# Side-chain changes in a nanobody directed at a Micromonospora anti-sigma factor antagonist

The starting design is a 120-residue nanobody set against an anti-sigma factor antagonist from Micromonospora. All structures and effects on binding described here are a prediction model's estimates, presumably reasonable but never measured.

Target sequence: MHTKPGQLLSTSVADLRITLTNIGGHLLRVSVAGEVDFATSDELRAALDAVLADLTGTPVEVDLAEVPFLDSSGVHALLDAYAGAADRDCRLVVANAQPVVRRVLEITGVLALLGLAPAGR

Starting nanobody: QVQLVESGGGLVQAGGSLRLSCAASGSGFNVLAMGWYRQAPGKQREVVATSRPDGSTNYADSVKGRFTISRDNDKNTVDLQMNNLKPEDTADYYCRAFVYLTDYRFYAYWGQGTQVTVSS

The two are predicted to dock like this:
């Protein structure tokens, strides 16, 4: 009989959480919360793939406001989603990246492909 | 509500094998991904192996060629066959399921963990 570490150690890095919001019926917002790194990037990709599988032509905005960290594996997940969106005639953009994440997106060239909507919305 | 139950951990000598198993149960969800993670004392939790909805798998470099993940989507189970175990594989092993809830939320659930100890 032992207390399981995962239950007591919810102080670990926050788990990835993703929520979908329809904006006026013509934009789907995918709000991502948590760190995106090699441990979670496959989940981000799986969620985006699942979202895109049900769409044709609907613009998708990946809201990164609650993503405090994103590394190269996260970049790859976003690029794969971008390619999948193009295959379905869906525009995919990223929005609200925090400064450190925005820097990663800039130095990897991702902003040239996905764009970045202003945070003022 | 989703519950994950791991089994198969234990003590084994270096060079030995163990098979871990995890089943996701409950209602109101669809499993998108399942995988195995581990946390050694004093270290951060790390990914060991994942199985994606499309059947593709991903492994940490430290376990490639020694560990094999297999998934049964109909039963929502994932197993990890661990061969040629090394002392550095000693850790708590956690099952994780990333699920799609019916209200358009995606969330990860963790099992309670199963201890693997590899003695030299």
């Amino acid at each position: 009989m032992h207390t399981k570490p995962g239950q007591l150690l919810s102080t670990s890095v926050a788990d990835l959480r993703i929520t979908l919001t329809n904006i006026g019926g013509h934009l789907l917002r995918v709000s991502v919360a948590g760190e995106v790194d090699f441990a979670t990037s496959d989940e981000l990709r799986a969620a985006l793939d699942a979202v895109l599988a049900d769409l044709t032509g609907t613009p998708v905005e990946v809201d990164l406001a609650e993503v405090p960290f994103l590394d190269s594996s996260g970049v790859h997940a976003l690029l794969d989603a971008y390619a999948g969106a193009a295959d379905r005639d869906c525009r995919l953009v990223v929005a609200n990246a925090q400064p450190v994440v925005r820097r990663v997106l800039e130095i990897t060239g991702v902003l040239a492909l996905l764009g970045l909507a202003p945070a003022g919305r | 509500q989703v519950q994950l139950v791991e089994s198969g951990g234990g003590l084994v000598q270096a060079g030995g094998s163990l098979r871990l198993s995890c089943a996701a149960s409950g209602s109101g969800f669809n499993v998108l991904a399942m995988g195995w993670y581990r946390q050694a004392p004093g270290k951060q939790r790390e990914v060991v192996a994942t199985s994606r909805p499309d059947g593709s798998t991903n492994y940490a470099d430290s376990v490639k060629g020694r560990f094999t993940i297999s998934r049964d989507n109909d039963k929502n189970t994932v197993d990890l066959q661990m061969n040629n175990l090394k002392p550095e594989d000693t850790a708590d092993y956690y099952c994780r399921a990333f699920v799609y809830l019916t209200d358009y939320r995606f969330y990860a659930y963790w099992g309670q963990g199963t201890q693997v100890t590899v003695s030299s």

Residues are numbered sequentially along each chain, not by an antibody scheme. The binder's CDR3 runs alongside a target strand, with Tyr104 and Phe106 forming backbone hydrogen bonds to target Leu20 and Ile18. CDR1 and CDR2 meet the target helix spanning Asp42 to Val51, while framework residues Tyr37 and Val47 rest on the loop holding target Phe38 and Ala39. Each round alters the parent sequence, meaning the best design so far, and is compared with it.

(1) The change p.Arg105Thr replaces a CDR3 arginine that only grazes target Ile18 and Thr19. Assuming the binder acquires it, the complex is predicted to be more stable, and it enters the parent sequence. Thr105 packs against target Arg17, although binder Tyr104 loses its packing on target Leu20. Threonine suits extended strands, and removing a positive charge near Arg17 may also help.

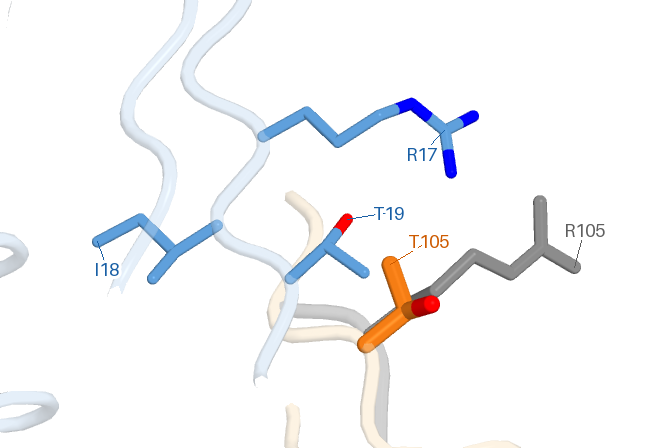
The p.Arg105Thr site, with the old side chain in gray, the new one in orange and target Arg17, Ile18 and Thr19 in blue. These views use one predicted model apiece and draw its polar contacts as dashes; some don't hold up in repeat predictions, and the text doesn't count them.

(2) In p.Phe98Gln, an amide replaces a CDR3 ring lying against target Leu16, Glu43 and Ala47. Per the model, this probably impairs recognition severely, and the parent sequence stands. No reliable pose emerges, suggesting that in this sequence context glutamine cannot make up for the ring's packing.

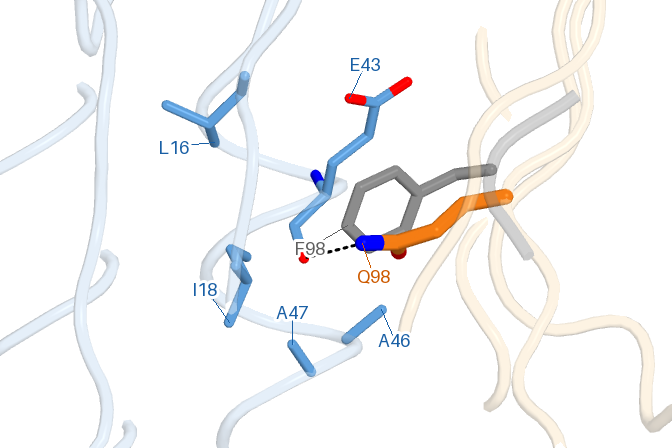
The p.Phe98Gln site with target Leu16, Ile18, Glu43, Ala46 and Ala47.

(3) The change p.Val31Pro alters a CDR1 residue with no steady target contact. With it, the modelled complex seems more tightly bound, and proline is kept. Pro31 makes no steady contact either, but packing shifts around it: binder Leu32, Ala33 and Thr50 gain contacts with the target helix, while Pro53, Phe98 and Phe106 lose some. Proline may act by restricting the loop's shape.

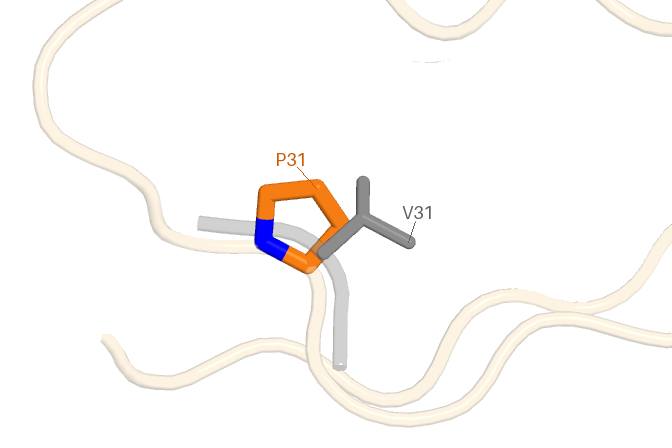
The p.Val31Pro site, with no target residue near enough to draw.

(4) The change p.Arg52Ile removes a CDR2 arginine that packs against target Asp42, Arg45 and Ala46, forming a salt bridge with Asp42 despite the like charge of Arg45. If we introduce it, we expect much looser binding, so it is discarded. The model cannot place the variant with confidence. The salt bridge and arginine's reach presumably outweigh the nearby repulsion.

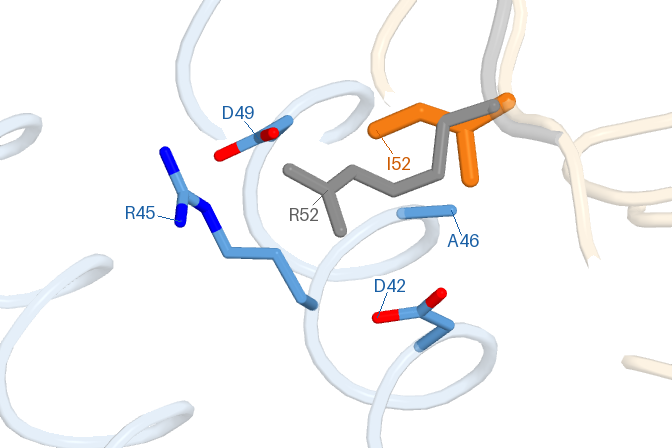
The p.Arg52Ile variant laid onto the parent pose, with target Asp42, Arg45, Ala46 and Asp49.

(5) The change p.Tyr104Leu affects a residue whose backbone pairs with that of target Leu20. Within CDR3, it has a roughly neutral influence on predicted binding and is not adopted. The hydrogen bond persists, and binder Arg96 gains packing on target Val13. A main-chain bond plausibly depends little on the side chain.

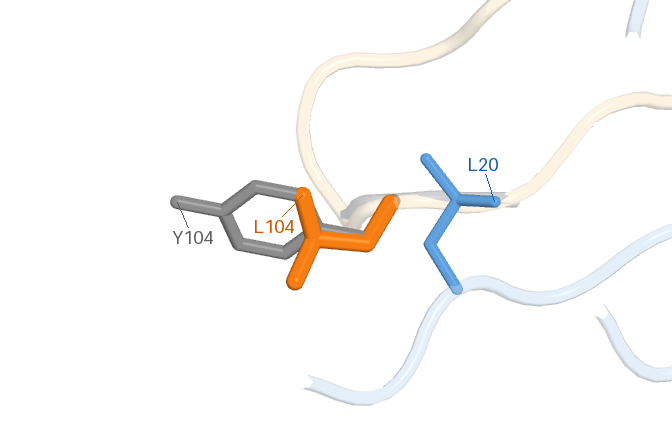
The p.Tyr104Leu site beside target Leu20.

(6) At the same position, p.Tyr104Phe removes only the hydroxyl from the residue paired with target Leu20. Assuming the binder acquires it, the complex is expected to be about as stable as before, and tyrosine stays. The backbone bond remains, while binder Gln44 loses contact with target Ser10. The hydroxyl appears dispensable.

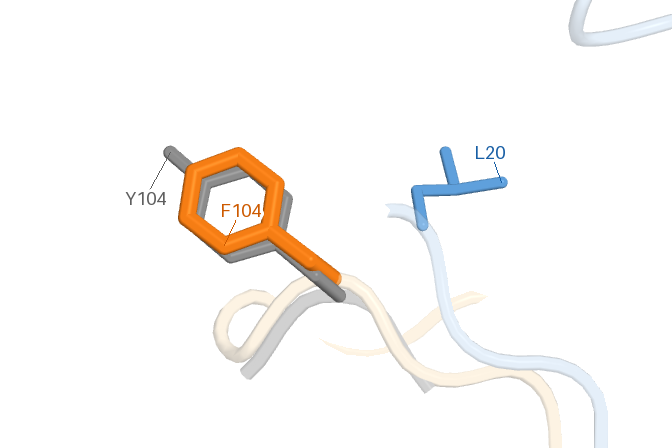
The p.Tyr104Phe site beside target Leu20.

(7) The change p.Ser56Arg puts a long, positive side chain at a CDR2 position lacking steady target contact. Per the model, it probably enhances recognition, and it is carried forward. Arg56 finds no lasting partner either, so the contacts do not explain the gain.

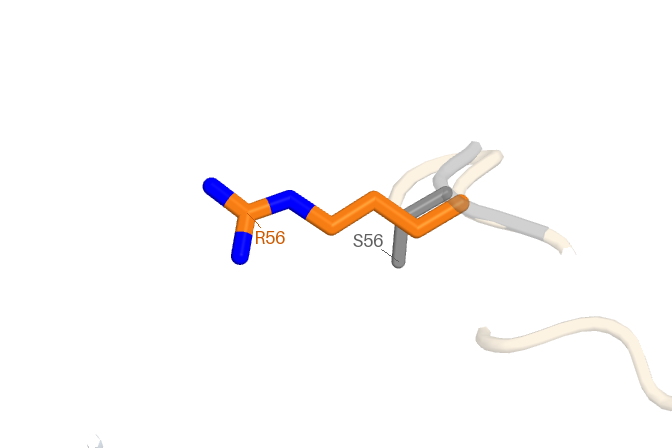
The p.Ser56Arg site, with no target residue within drawing range.

(8) The pair p.Ala33Lys/p.Asn58Leu replaces a CDR1 alanine touching target Glu43 and a CDR2 asparagine touching target Phe38. With both, the modelled complex seems far more loosely bound, and neither is kept. Lys33 forms salt bridges with target Asp42 and Glu43, but the pose shifts, binder Thr50 loses its hydrogen bond to Asp42, and Leu58 scarcely reaches Phe38. Lysine may crowd the interface, though the two effects cannot be separated.

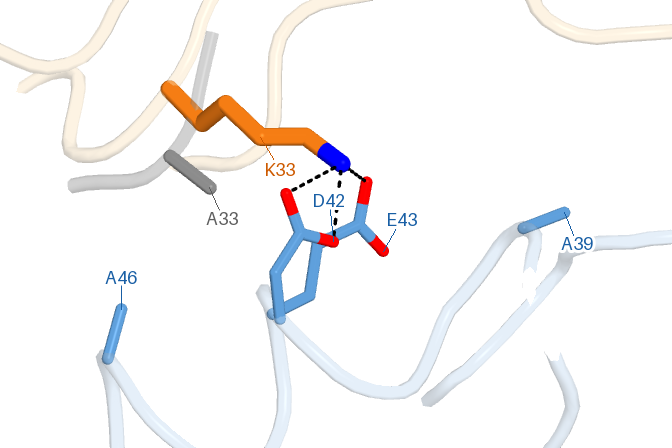
The p.Ala33Lys site with target Ala39, Asp42, Glu43 and Ala46.

(9) The pair p.Tyr104Phe/p.Phe106Leu alters both residues whose backbones pair with the target strand. The Phe106 ring also lies against target Ile18, Leu20, Ala47 and Val51. If we introduce the pair, we expect much looser binding, and the parent sequence is retained. No dependable pose results. Since p.Tyr104Phe alone is neutral, the likely cause is leucine filling the hydrophobic space between strand and helix less well.

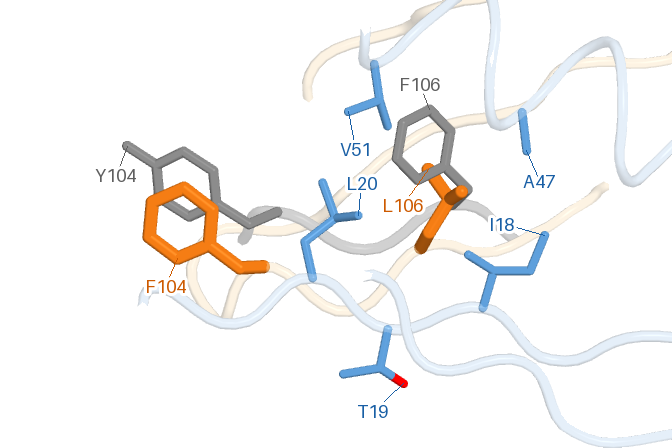
The p.Tyr104Phe/p.Phe106Leu sites with target Ile18, Thr19, Leu20, Ala47 and Val51.

(10) In p.Phe98Gln/p.Ala108Pro, the outgoing phenylalanine contacts target Leu16, Ile18 and Glu43, and the alanine just brushes Leu16. Within CDR3, this pair favors predicted binding, and both changes join the parent sequence. Gln98 packs against target Glu43 and hydrogen-bonds to its backbone, while Pro108 rests on target Asp15. Binder Arg96 gains a salt bridge to Asp15, Thr105 a hydrogen bond to target Thr19, and Phe106 contact with target Ala50. Proline may shape the loop to suit glutamine, but Pro31 and Arg56 have also arrived since round 2, so the credit is uncertain.

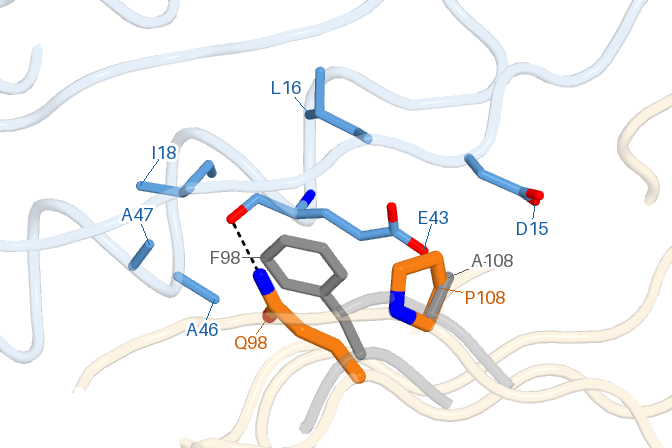
The p.Phe98Gln/p.Ala108Pro sites with target Asp15, Leu16, Ile18, Glu43, Ala46 and Ala47.

(11) The change p.Phe106Asp substitutes a carboxylate for the ring lying among target Ile18, Leu20, Ala47, Ala50 and Val51. Assuming the binder acquires it, the complex is predicted to be far less stable, and it is rejected. The pose becomes uncertain, probably because this nonpolar patch offers nothing to offset burying a charge.

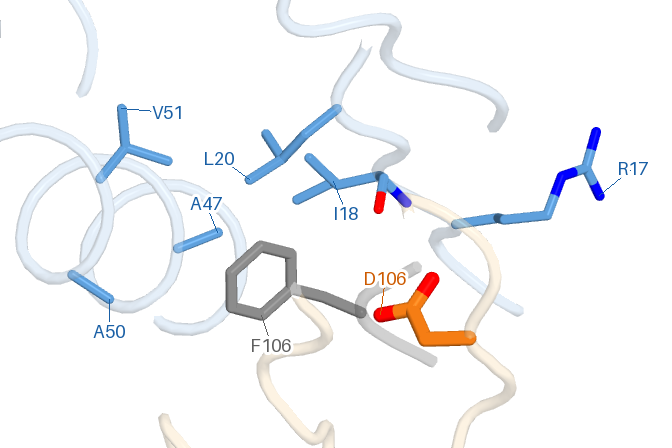
The p.Phe106Asp variant laid onto the parent pose, with target Arg17, Ile18, Leu20, Ala47, Ala50 and Val51.

(12) The pair p.Phe106Tyr/p.Pro108Asn adds a hydroxyl to the ring in that patch and replaces the proline touching target Asp15. Per the model, it probably impairs recognition greatly, and it is set aside. There is no trustworthy pose to inspect. A buried hydroxyl, a more flexible loop or both could be responsible.

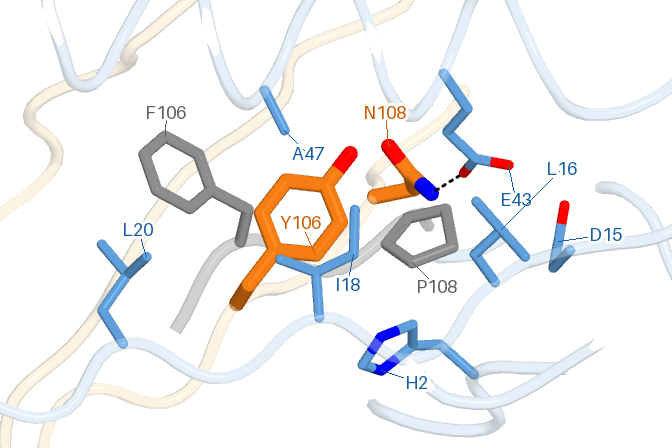
The p.Phe106Tyr/p.Pro108Asn sites with target residues including Asp15, Ile18, Leu20 and Ala47.

(13) The pair p.Asn58Lys/p.Tyr104Gly replaces the asparagine against target Phe38 and strips the side chain from the residue paired with target Leu20. With both, the modelled complex seems about as tightly bound, leaving the parent sequence unchanged. Lys58 packs against Phe38, hydrogen-bonds to its backbone and to target Ser41, and forms a salt bridge with target Asp42. Gly104 keeps the backbone bond, but binder Thr105 loses its packing on target Arg17. Gains and losses may cancel, or both may be small.

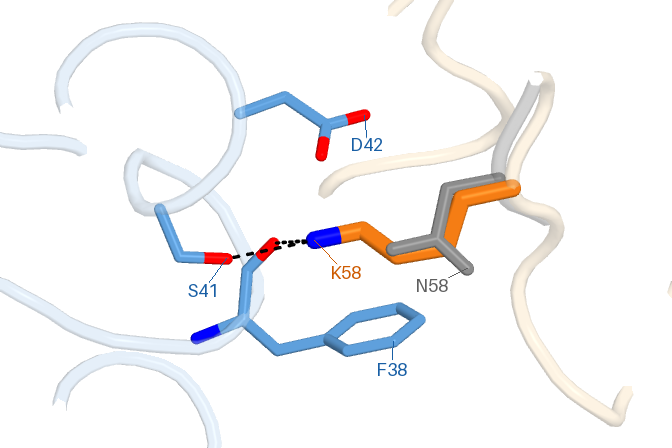
The p.Asn58Lys site with target Phe38, Ser41 and Asp42.

(14) The change p.Asn58Gln lengthens the amide side chain lying against target Phe38. If we introduce it, we expect essentially steady binding, and asparagine remains. Gln58 retains that contact and adds packing and a hydrogen bond with target Asp42. The new bond may only repay the cost of displacing water and ordering a longer side chain.

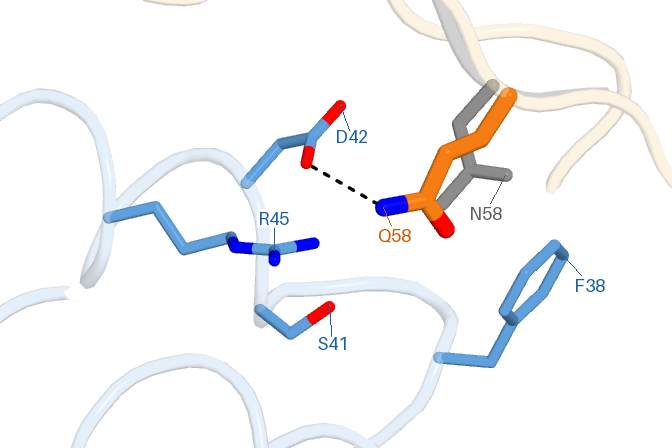
The p.Asn58Gln site with target Phe38, Ser41, Asp42 and Arg45.

(15) The change p.Asp103Phe replaces an aspartate with no steady target contact. Within CDR3, it strongly disfavors predicted binding and is dropped. Phe103 merely skims target Thr19. Binder Tyr104 regains packing on target Leu20, but Arg96 loses its salt bridge to target Asp15 and Thr105 its hydrogen bond to Thr19. Aspartate may therefore support the loop conformation behind those bonds.

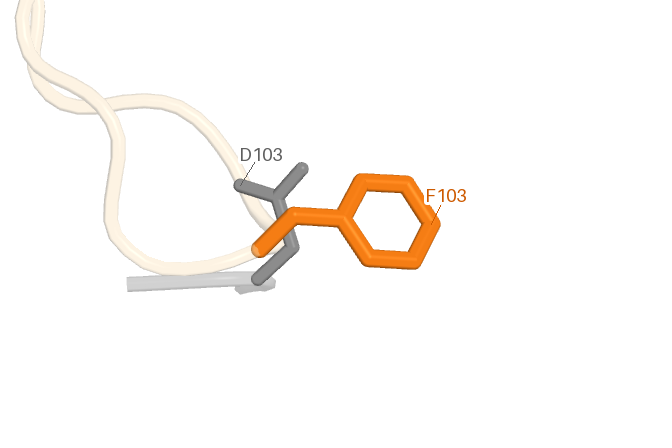
The p.Asp103Phe site, with no target residue close enough to show.

(16) The change p.Tyr100Phe takes the hydroxyl off a CDR3 ring resting on target Leu20. Assuming the binder acquires it, the computed complex is about as stable as before, and the change is not retained. Phe100 makes the same contact, which suggests that the ring supplies the packing.

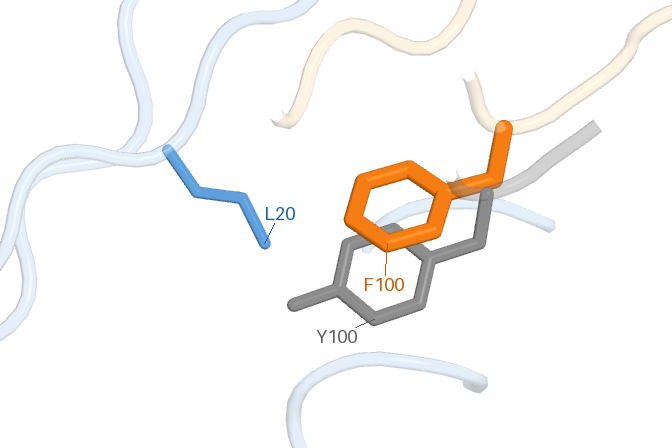
The p.Tyr100Phe site beside target Leu20.

(17) The change p.Tyr59Phe makes the same exchange in CDR2, at a residue in marginal contact with target Phe38. Per the model, it probably leaves recognition intact, and the parent sequence stands. Phe59 is equally peripheral, which may explain the tolerance, and binder Asn58 gains a hydrogen bond to target Asp42 without evident benefit.

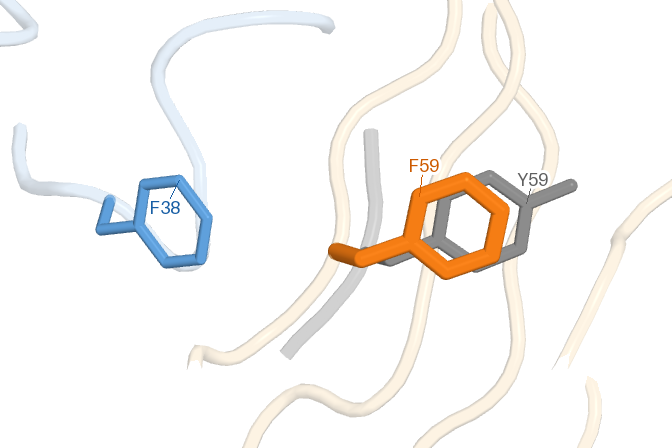
The p.Tyr59Phe site beside target Phe38.

(18) The pair p.Tyr100Ile/p.Phe106Met replaces two rings that touch target Leu20, the second also contacting Ile18, Ala47, Ala50 and Val51. With both changes, the modelled complex seems far more loosely bound, and they are discarded. No convincing pose is found. Hydrophobicity without aromatic shape may be insufficient here, although neither change is tested alone.

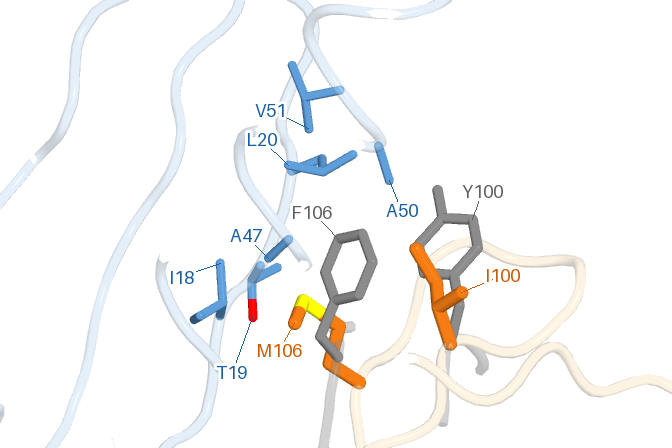
The p.Tyr100Ile/p.Phe106Met variant laid onto the parent pose, with target Ile18, Thr19, Leu20, Ala47, Ala50 and Val51.

The best design overall is that of round 10, carrying p.Val31Pro/p.Ser56Arg/p.Phe98Gln/p.Arg105Thr/p.Ala108Pro. It is predicted to bind far better than the starting design, and its interface is modelled with confidence.

Final nanobody: QVQLVESGGGLVQAGGSLRLSCAASGSGFNPLAMGWYRQAPGKQREVVATSRPDGRTNYADSVKGRFTISRDNDKNTVDLQMNNLKPEDTADYYCRAQVYLTDYTFYPYWGQGTQVTVSS

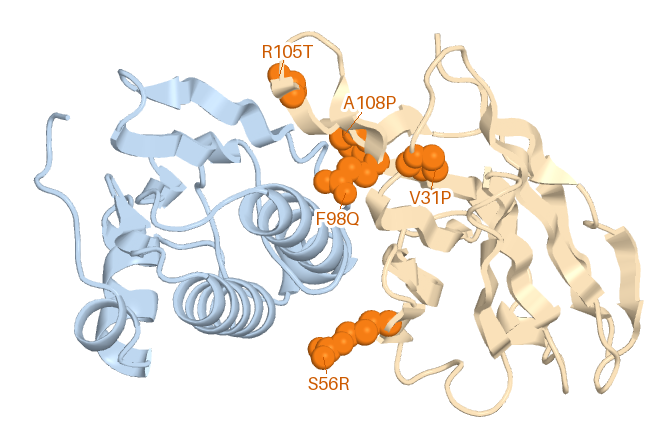
The final complex, with the target in pale blue, the binder in pale orange and side chains that differ from the start as orange spheres.

Against this target, the predictions favor a CDR3 that pairs with the strand at target Ile18 and Leu20 and sets binder Phe106 into the hydrophobic patch between strand and helix. Every variant lacking that phenylalanine fares much worse, although only aspartate is tested alone. Around it, they favor threonine at binder position 105, aspartate over phenylalanine at 103, and Gln98 in company with Pro108. Tyrosine and phenylalanine serve equally at 59 and 100, and position 104, which bonds through its backbone, tolerates varied side chains.

The target's acidic residues are met by binder arginines: Arg52 pairs with target Asp42 and Asp49, and Arg96, which is never varied, with target Asp15 and Glu43. Binder Pro31 and Arg56 are favored without steady contacts of their own, whereas extra polar bonds from position 58 bring no clear gain. The predictions argue against a charged or smaller residue at 106, isoleucine at 52, and lysine at 33 combined with leucine at 58, where new salt bridges come with a displaced pose.